# Tuning a minibinder against a bacterial thioesterase domain

The target is a bacterial thioesterase domain-containing protein, and the sequence used here may be just one domain of it.

Target sequence: MTFSELPLLATAAELQHLVSHEAAFTRAYGFVVVRAAPGLCELEVPHLPHFERPGGIASGQVLMNAADVAMWLAIKTVRGLDDPSVTGHMQTQFLRSVRCEAFRCEARLISLARRTAYGEARCLDLRGGLLAHHTLTFVMPAPIES

The site combines a strand running from V86 to F94, a helical surface from G60 to D68, loop residues R53 and S59, and a stretch near the C-terminus from V139 to I144. The binder has 67 residues and meets the target mainly through its first helix and third strand.

Starting binder: NDDDIEAARAAFMDEAFEILDRAMESDDDETVTLTRDFRDDDDSVHFSATMVKDENGLSVTMDMVFQ

The predicted pose of the binder on its target:
Amino acid sequence: MTFSELPLLATAAELQHLVSHEAAFTRAYGFVVVRAAPGLCELEVPHLPHFERPGGIASGQVLMNAADVAMWLAIKTVRGLDDPSVTGHMQTQFLRSVRCEAFRCEARLISLARRTAYGEARCLDLRGGLLAHHTLTFVMPAPIES
Amino acid sequence: NDDDIEAARAAFMDEAFEILDRAMESDDDETVTLTRDFRDDDDSVHFSATMVKDENGLSVTMDMVFQ
Repeated sequence: MTFSELPLLATAAELQHLVSHEAAFTRAYGFVVVRAAPGLCELEVPHLPHFERPGGIASGQVLMNAADVAMWLAIKTVRGLDDPSVTGHMQTQFLRSVRCEAFRCEARLISLARRTAYGEARCLDLRGGLLAHHTLTFVMPAPIES
Repeated sequence: NDDDIEAARAAFMDEAFEILDRAMESDDDETVTLTRDFRDDDDSVHFSATMVKDENGLSVTMDMVFQ
């Protein structure tokens, strides 16, 4: 199954509303949803001087949080806004710093099972250079029934 | 409940990111592991983060295990 053939269950505008109003933690980063497609979400992460390291370098925290949120939103494009999945695992490899500018983070699903979702995200500078690569697994926090 | 789990996650992430920031400034090889547990009446979650800085670069692995 390719995700591009699935219906889009959450639009970029709906995802933007969620990130801006529903999740207090993510509001501080100013994430902008620039694209959504089935199993895909791309964020723009603004230049935020008060969250940056000396010299205007975006912190690893910002890159990792962007990847986590982008994947969280990408899952909703194929499961709907009410999807309750949460991060179970993230691996990040830092490759290059970004200084005094915005960057993009693109998350895409690779595998979708009933209780898990697996995907990857890329943090890219505005010229398409790879800043960090992430793999993520999201899980459904369902109670055990007896 | 969901609010309590999210607060625990946020606190763990803040602590882990502080360690990450120090490692990004250092030239030394380093491996650091942070673990925390959260439990209430309904939920049990184990948080872990492992940061590796070596000749291959800097990587971070984070896990949240629901029990």

All structures and binding outcomes here are computational predictions, not measurements. Each mutant is made from, and compared with, the best design so far, called the baseline.

## 1. V60A

Problem: In the binder's third strand, V60 rests on target M64 and pairs with the backbone of target T92. Does V60A weaken or strengthen binding?

Solution: Neither; predicted binding is steady. Alanine keeps both contacts, so valine's extra bulk seems unnecessary. The starting design remains the baseline.

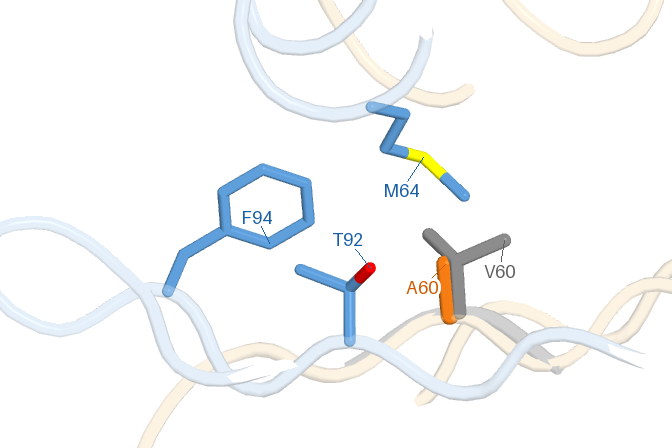
V60A, with the old side chain in gray, the new one in orange, and target M64, T92 and F94 in blue. Here and below, any dashes link polar atoms that lie close in one sampled model; the text follows the consensus of the predictions, so the two can differ.

## 2. R9L

Problem: R9, in the binder's first helix, forms a salt bridge with target D68. Is R9L a good or bad idea for binding?

Solution: Neither, really. Modelled binding holds. Leucine finds no lasting contact, which suggests the bridge contributes little.

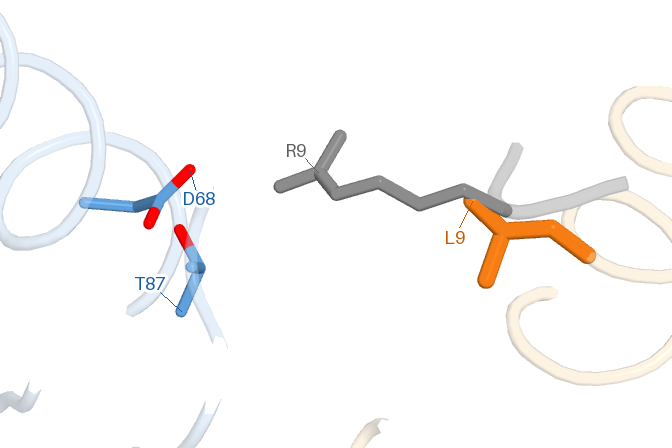
R9L beside target D68 and T87.

## 3. L20M

Problem: Binder helix residue L20 lies against target G60 and F94. Is L20M affinity-enhancing, affinity-reducing or neutral?

Solution: Neutral, as predicted affinity goes. The longer methionine also reaches target Q61 and M64, while binder S59 leaves target Q93, perhaps offsetting that gain.

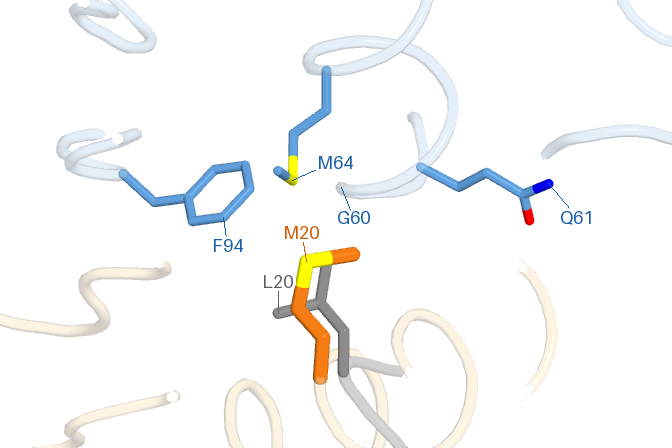
L20M with target G60, Q61, M64 and F94.

## 4. D63N

Problem: D63, on the binder's third strand, hydrogen-bonds to target H89 and leans against it. Does D63N impair binding?

Solution: No; computed binding is left intact. Asparagine loses the packing but keeps the hydrogen bond, so the negative charge looks dispensable.

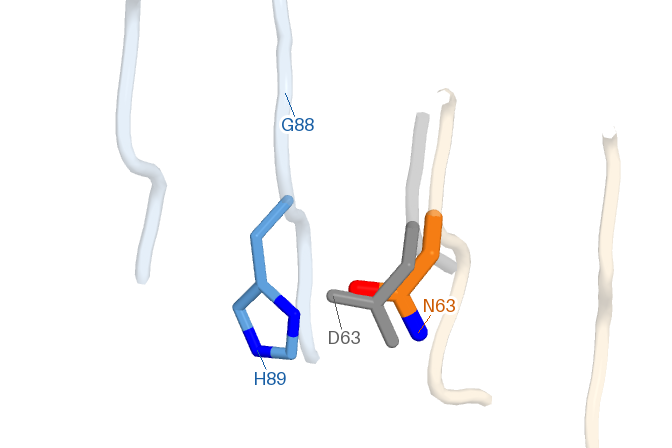
D63N near target G88 and H89.

## 5. R9E, F17N and D21N

Problem: Along the binder's helix, R9 pairs with target D68, F17 covers target Q61 and M64, and D21 grazes target R53, S59 and G60. Do R9E, F17N and D21N together improve or spoil binding?

Solution: They are predicted to spoil it. E9 loses the bridge, and N17 hydrogen-bonds to target Q61 but leaves M64, although binder M24 gains target F94. Losing the hydrophobic ring is a plausible cause, but this mutant cannot separate the three mutations.

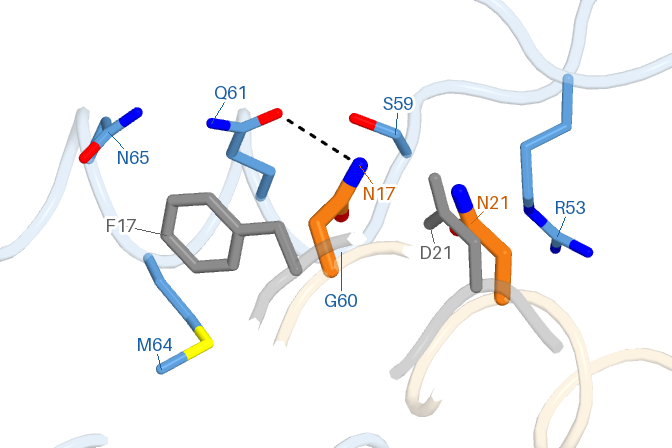
F17N and D21N with target R53, S59, G60, Q61, M64 and N65.

## 6. D43Y

Problem: D43 sits in a binder loop with no stable hold on the target. Does D43Y weaken or strengthen binding?

Solution: It strengthens predicted binding. Tyrosine settles against target P141, A142 and P143, probably because aromatic rings stack well on prolines. Binder D42 gains a backbone hydrogen bond with target I144, binder S44 touches that same residue, and binder F66 reaches target P141. D43Y joins the baseline.

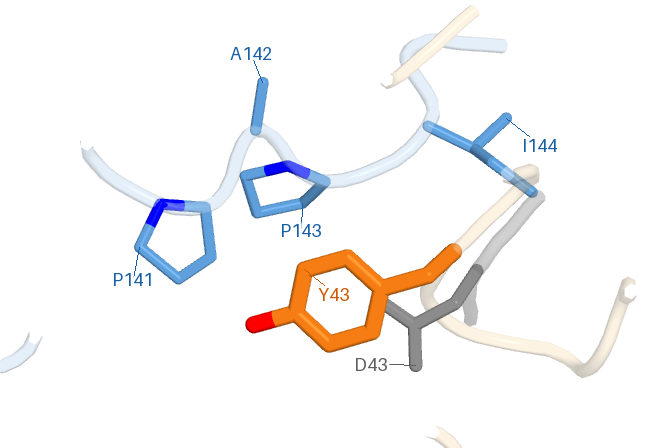
D43Y alongside target P141, A142, P143 and I144.

## 7. L58Y

Problem: On the binder's third strand, L58 hydrogen-bonds through its backbone to target Q93 and F94, and nestles against F94. L58Y: good idea or bad?

Solution: Neither; expected affinity holds steady. Tyrosine preserves those contacts, likely because backbone bonds depend little on the side chain. The binder's helix trades contacts, gaining at M13 and D14 while losing at L20.

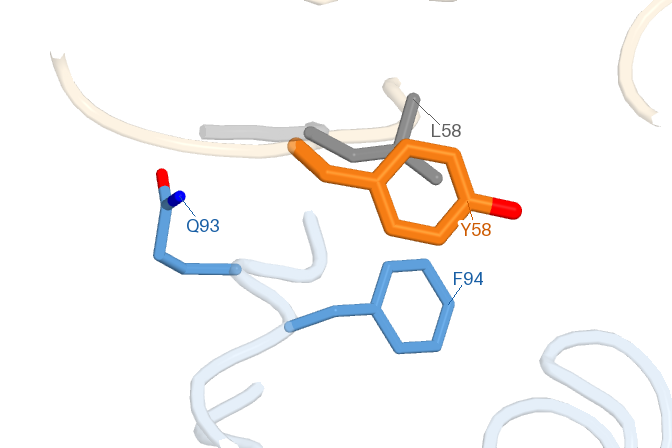
L58Y next to target Q93 and F94.

## 8. Y43I

Problem: The binder's loop residue Y43 lies across target P141, A142 and P143. Would you classify Y43I as affinity-enhancing, affinity-reducing or neutral?

Solution: Affinity-reducing, in the prediction. Isoleucine makes no lasting contact, and the gains at binder D42, S44 and F66 vanish. Hydrophobicity alone seems insufficient; this patch probably needs tyrosine's reach or flat ring.

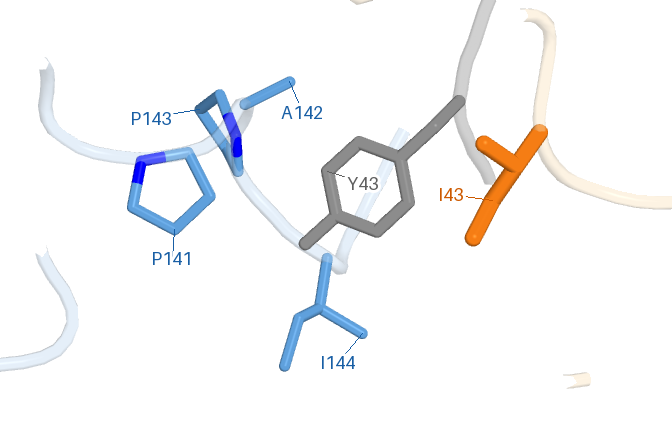
Y43I with target P141 through I144.

## 9. V60A with Y43 present

Problem: Binder strand residue V60 still touches target M64 and pairs with target T92. Does V60A impair binding in this baseline?

Solution: No; predicted binding is again about the same. Both contacts survive, consistent with backbone pairing mattering more than size here. Valine stays.

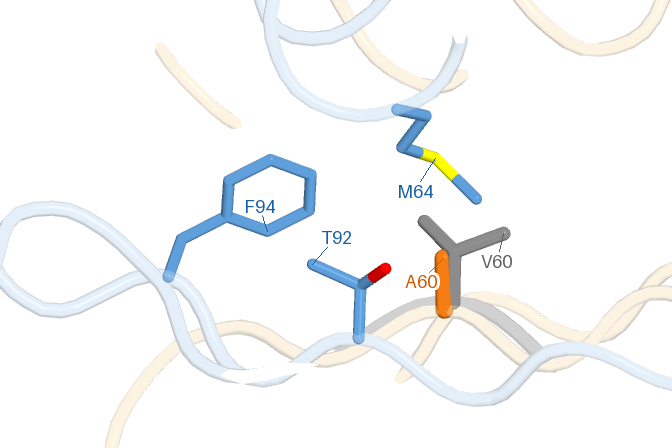
V60A near target M64, T92 and F94.

## 10. E25K, L58K and T61V

Problem: Binder helix residue E25 forms a salt bridge with target R53. On the binder's third strand, L58 holds target Q93 and F94, and T61 hydrogen-bonds to target Q91. Do E25K, L58K and T61V tend to improve or spoil binding?

Solution: They spoil modelled binding badly. K25 loses the bridge, K58 only brushes target F94 and L95, and V61 touches Q91 without a hydrogen bond. The binder slides, its V60 now pairing with target F94 and its M62 with target T92. That two-residue slip may explain the loss, though no single mutation can be blamed.

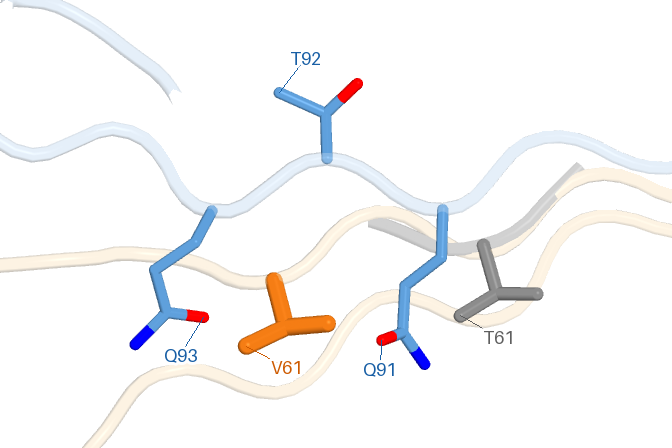
T61V with target Q91, T92 and Q93, the old binder overlaid on the new pose.

## 11. E25A

Problem: The baseline retains the salt bridge from its helix residue E25 to target R53. Does E25A alone weaken or strengthen binding?

Solution: It strengthens computed binding. Alanine has no steady partner, but binder D21 now presses against target R53 and hydrogen-bonds to target S59. Removing the glutamate may free R53 for a better-placed neighbor. E25A is carried forward.

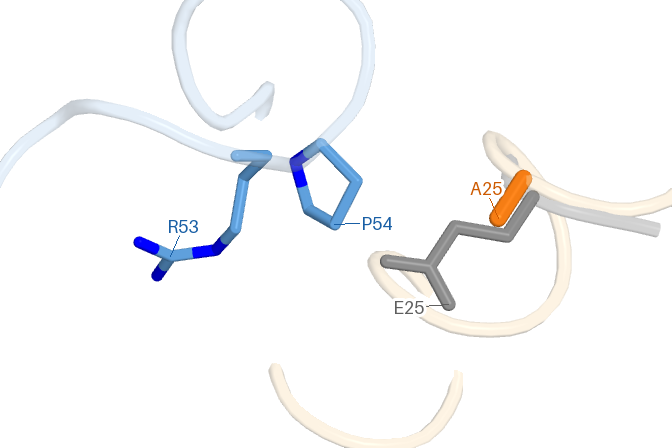
E25A beside target R53 and P54.

## 12. M64I

Problem: The binder's own M64, in its third strand, pairs with the backbone of target G88. Is M64I a good or bad idea?

Solution: Neither, really; predicted affinity holds. Isoleucine keeps the pairing and touches target T87, while binder M62 and D63 lose some packing, possibly an even trade.

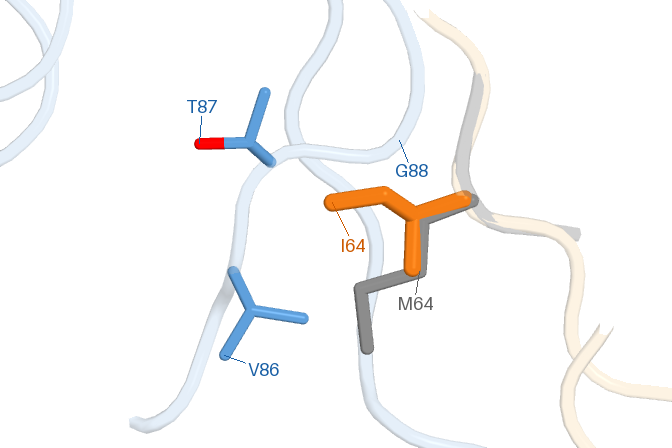
Binder M64I with target V86, T87 and G88.

## 13. D2M, I5V and M62L

Problem: Binder helix residues D2 and I5 have no regular target partners. Binder strand residue M62 touches target M64 and pairs with target M90. Is the D2M, I5V and M62L mutant affinity-enhancing, affinity-reducing or neutral?

Solution: It is predicted to enhance affinity. M2 reaches target P141, L62 adds packing against target M90, and V5 stays unengaged. Binder M24 and M64 gain target F94 and T87, respectively. Broader hydrophobic contact probably helps, but the credit cannot be divided. All three enter the baseline.

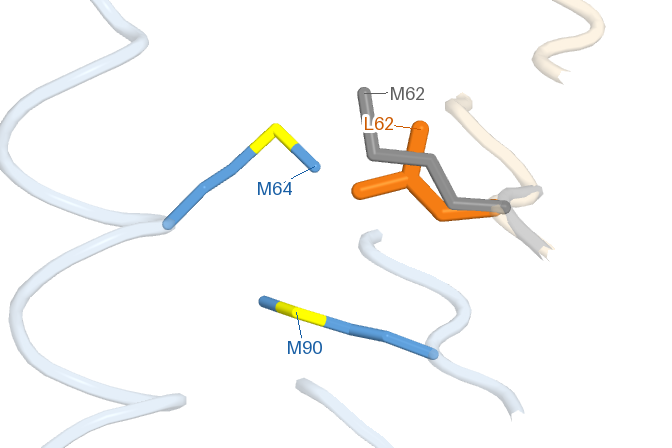
M62L with target M64 and M90.

## 14. D41M, D63H and F66K

Problem: Binder loop residue D41 skims target I144. On the binder's third strand, D63 hydrogen-bonds to target H89, and F66 sits among target V86, V139, P141 and A142. Do D41M, D63H and F66K impair binding?

Solution: Yes, modelled binding is severely impaired. M41 has no stable contact, H63 trades the hydrogen bond for packing, and K66 scarcely reaches A142. Replacing a ring with a charge in a hydrophobic patch is the likeliest cause, though it is not isolated.

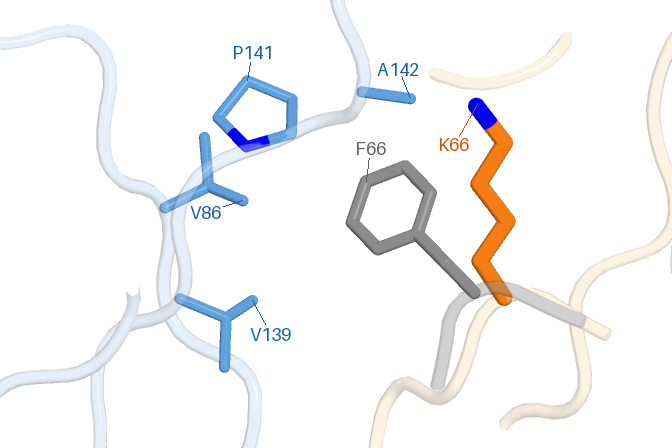
F66K with target V86, V139, P141 and A142.

## 15. R9K

Problem: Binder helix residue R9 still bridges to target D68. Does R9K tend to improve or spoil binding?

Solution: It seems to do neither in the prediction. Lysine, also positive, keeps the bridge and adds a hydrogen bond to target T87. Other helix contacts reshuffle, with no apparent net benefit.

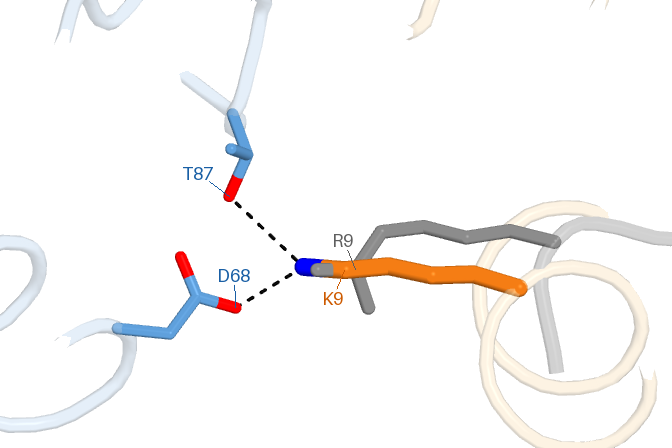
R9K near target D68 and T87.

## 16. R9D

Problem: R9D reverses the charge on the binder's side of that bridge to target D68. Does it weaken or strengthen binding?

Solution: Neither; computed binding is steady. Aspartate makes no lasting contact, and binder M64 moves from target T87 to V86. The bridge again looks optional.

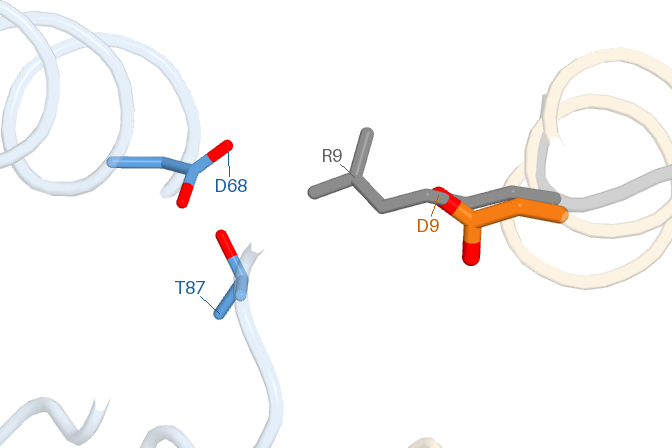
R9D with target D68 and T87.

## 17. F17L

Problem: F17, in the binder's helix, spans target Q61, M64 and N65. F17L: good idea or bad for binding?

Solution: Bad idea; predicted binding drops. Leucine retains only Q61, and binder M24 leaves target F94. Like asparagine earlier, it seems too small to cover this surface.

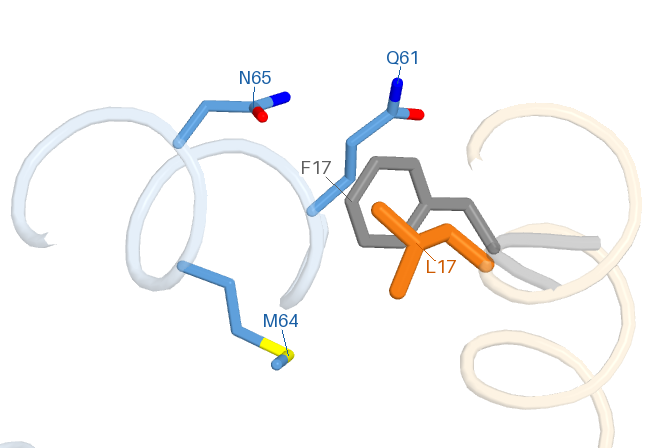
F17L facing target Q61, M64 and N65.

## 18. R39M

Problem: R39, on the binder's first strand, rests against target I144. Does R39M count as affinity-enhancing, affinity-reducing or neutral?

Solution: It is expected to be neutral. Methionine only grazes I144, suggesting that this contact is peripheral.

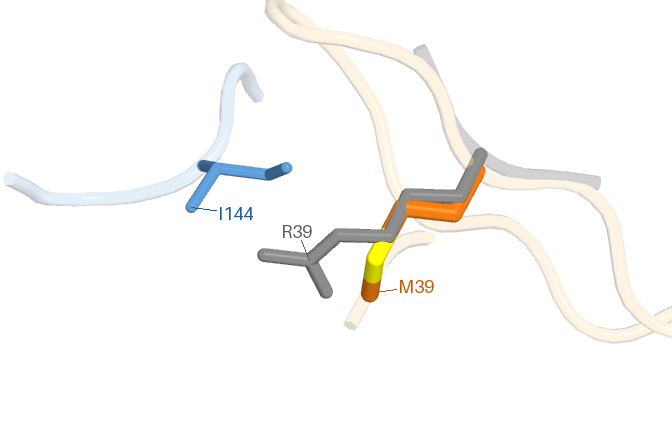
R39M beside target I144.

## 19. R9P

Problem: R9P replaces the arginine linking the binder's helix to target D68 with proline. Does it impair binding?

Solution: Yes, predicted binding falls sharply. The bridge disappears, and binder M2, F17 and M24 each lose a contact. Since leucine and aspartate drop the bridge harmlessly, the likely cause is helix distortion by proline, which cannot donate a backbone hydrogen bond.

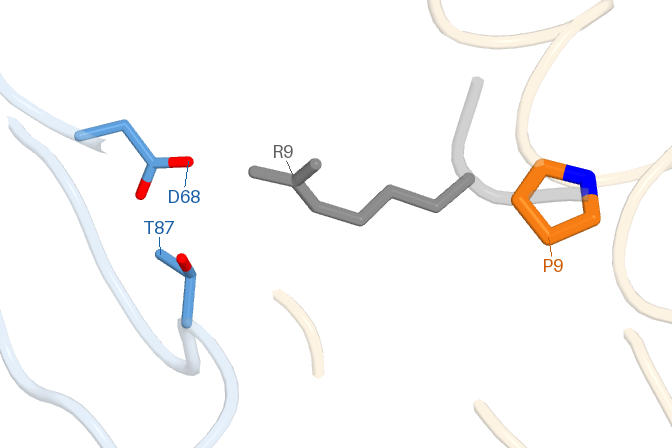
R9P alongside target D68 and T87.

## What the target wants

The best design is mutant 13, carrying D2M, I5V, E25A, D43Y and M62L. Its predicted binding is far better than the starting design's, and its interface is modelled with confidence.

Final binder: NMDDVEAARAAFMDEAFEILDRAMASDDDETVTLTRDFRDDDYSVHFSATMVKDENGLSVTLDMVFQ

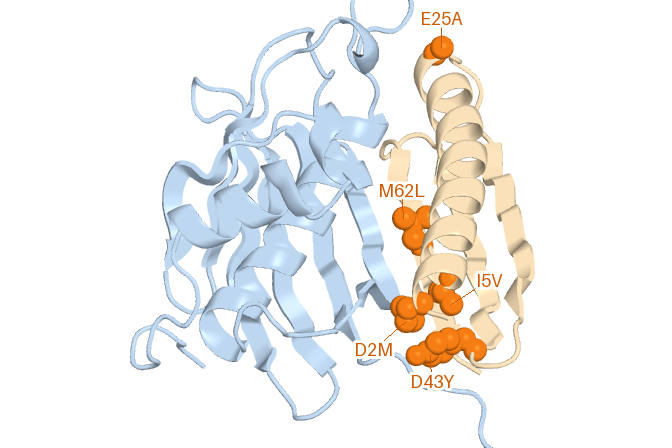
The final complex, with the target in pale blue, the binder in pale orange, and side chains that differ from the start as orange spheres.

The predictions favor a binder strand whose positions 58, 60, 62 and 64 pair with target F94, T92, M90 and G88. These accept some variety among hydrophobic side chains, while binder position 63 can hydrogen-bond to target H89 with aspartate or asparagine.

Around that strand, they favor three binder aromatics: F17 on the target's helix, Y43 on its proline-rich loop and, less directly tested, F66 near target V86 and V139. Hydrophobic M2, L20 and M24 extend the binder's contact surface. Alanine is preferred to glutamate at binder position 25, with binder D21 forming the salt bridge to target R53.

Charge matters little at binder position 9, but the predictions argue against proline there and against aliphatic replacements for F17 or Y43. Lysine at binder position 58 or 66 also looks risky, although that evidence comes only from combined mutations.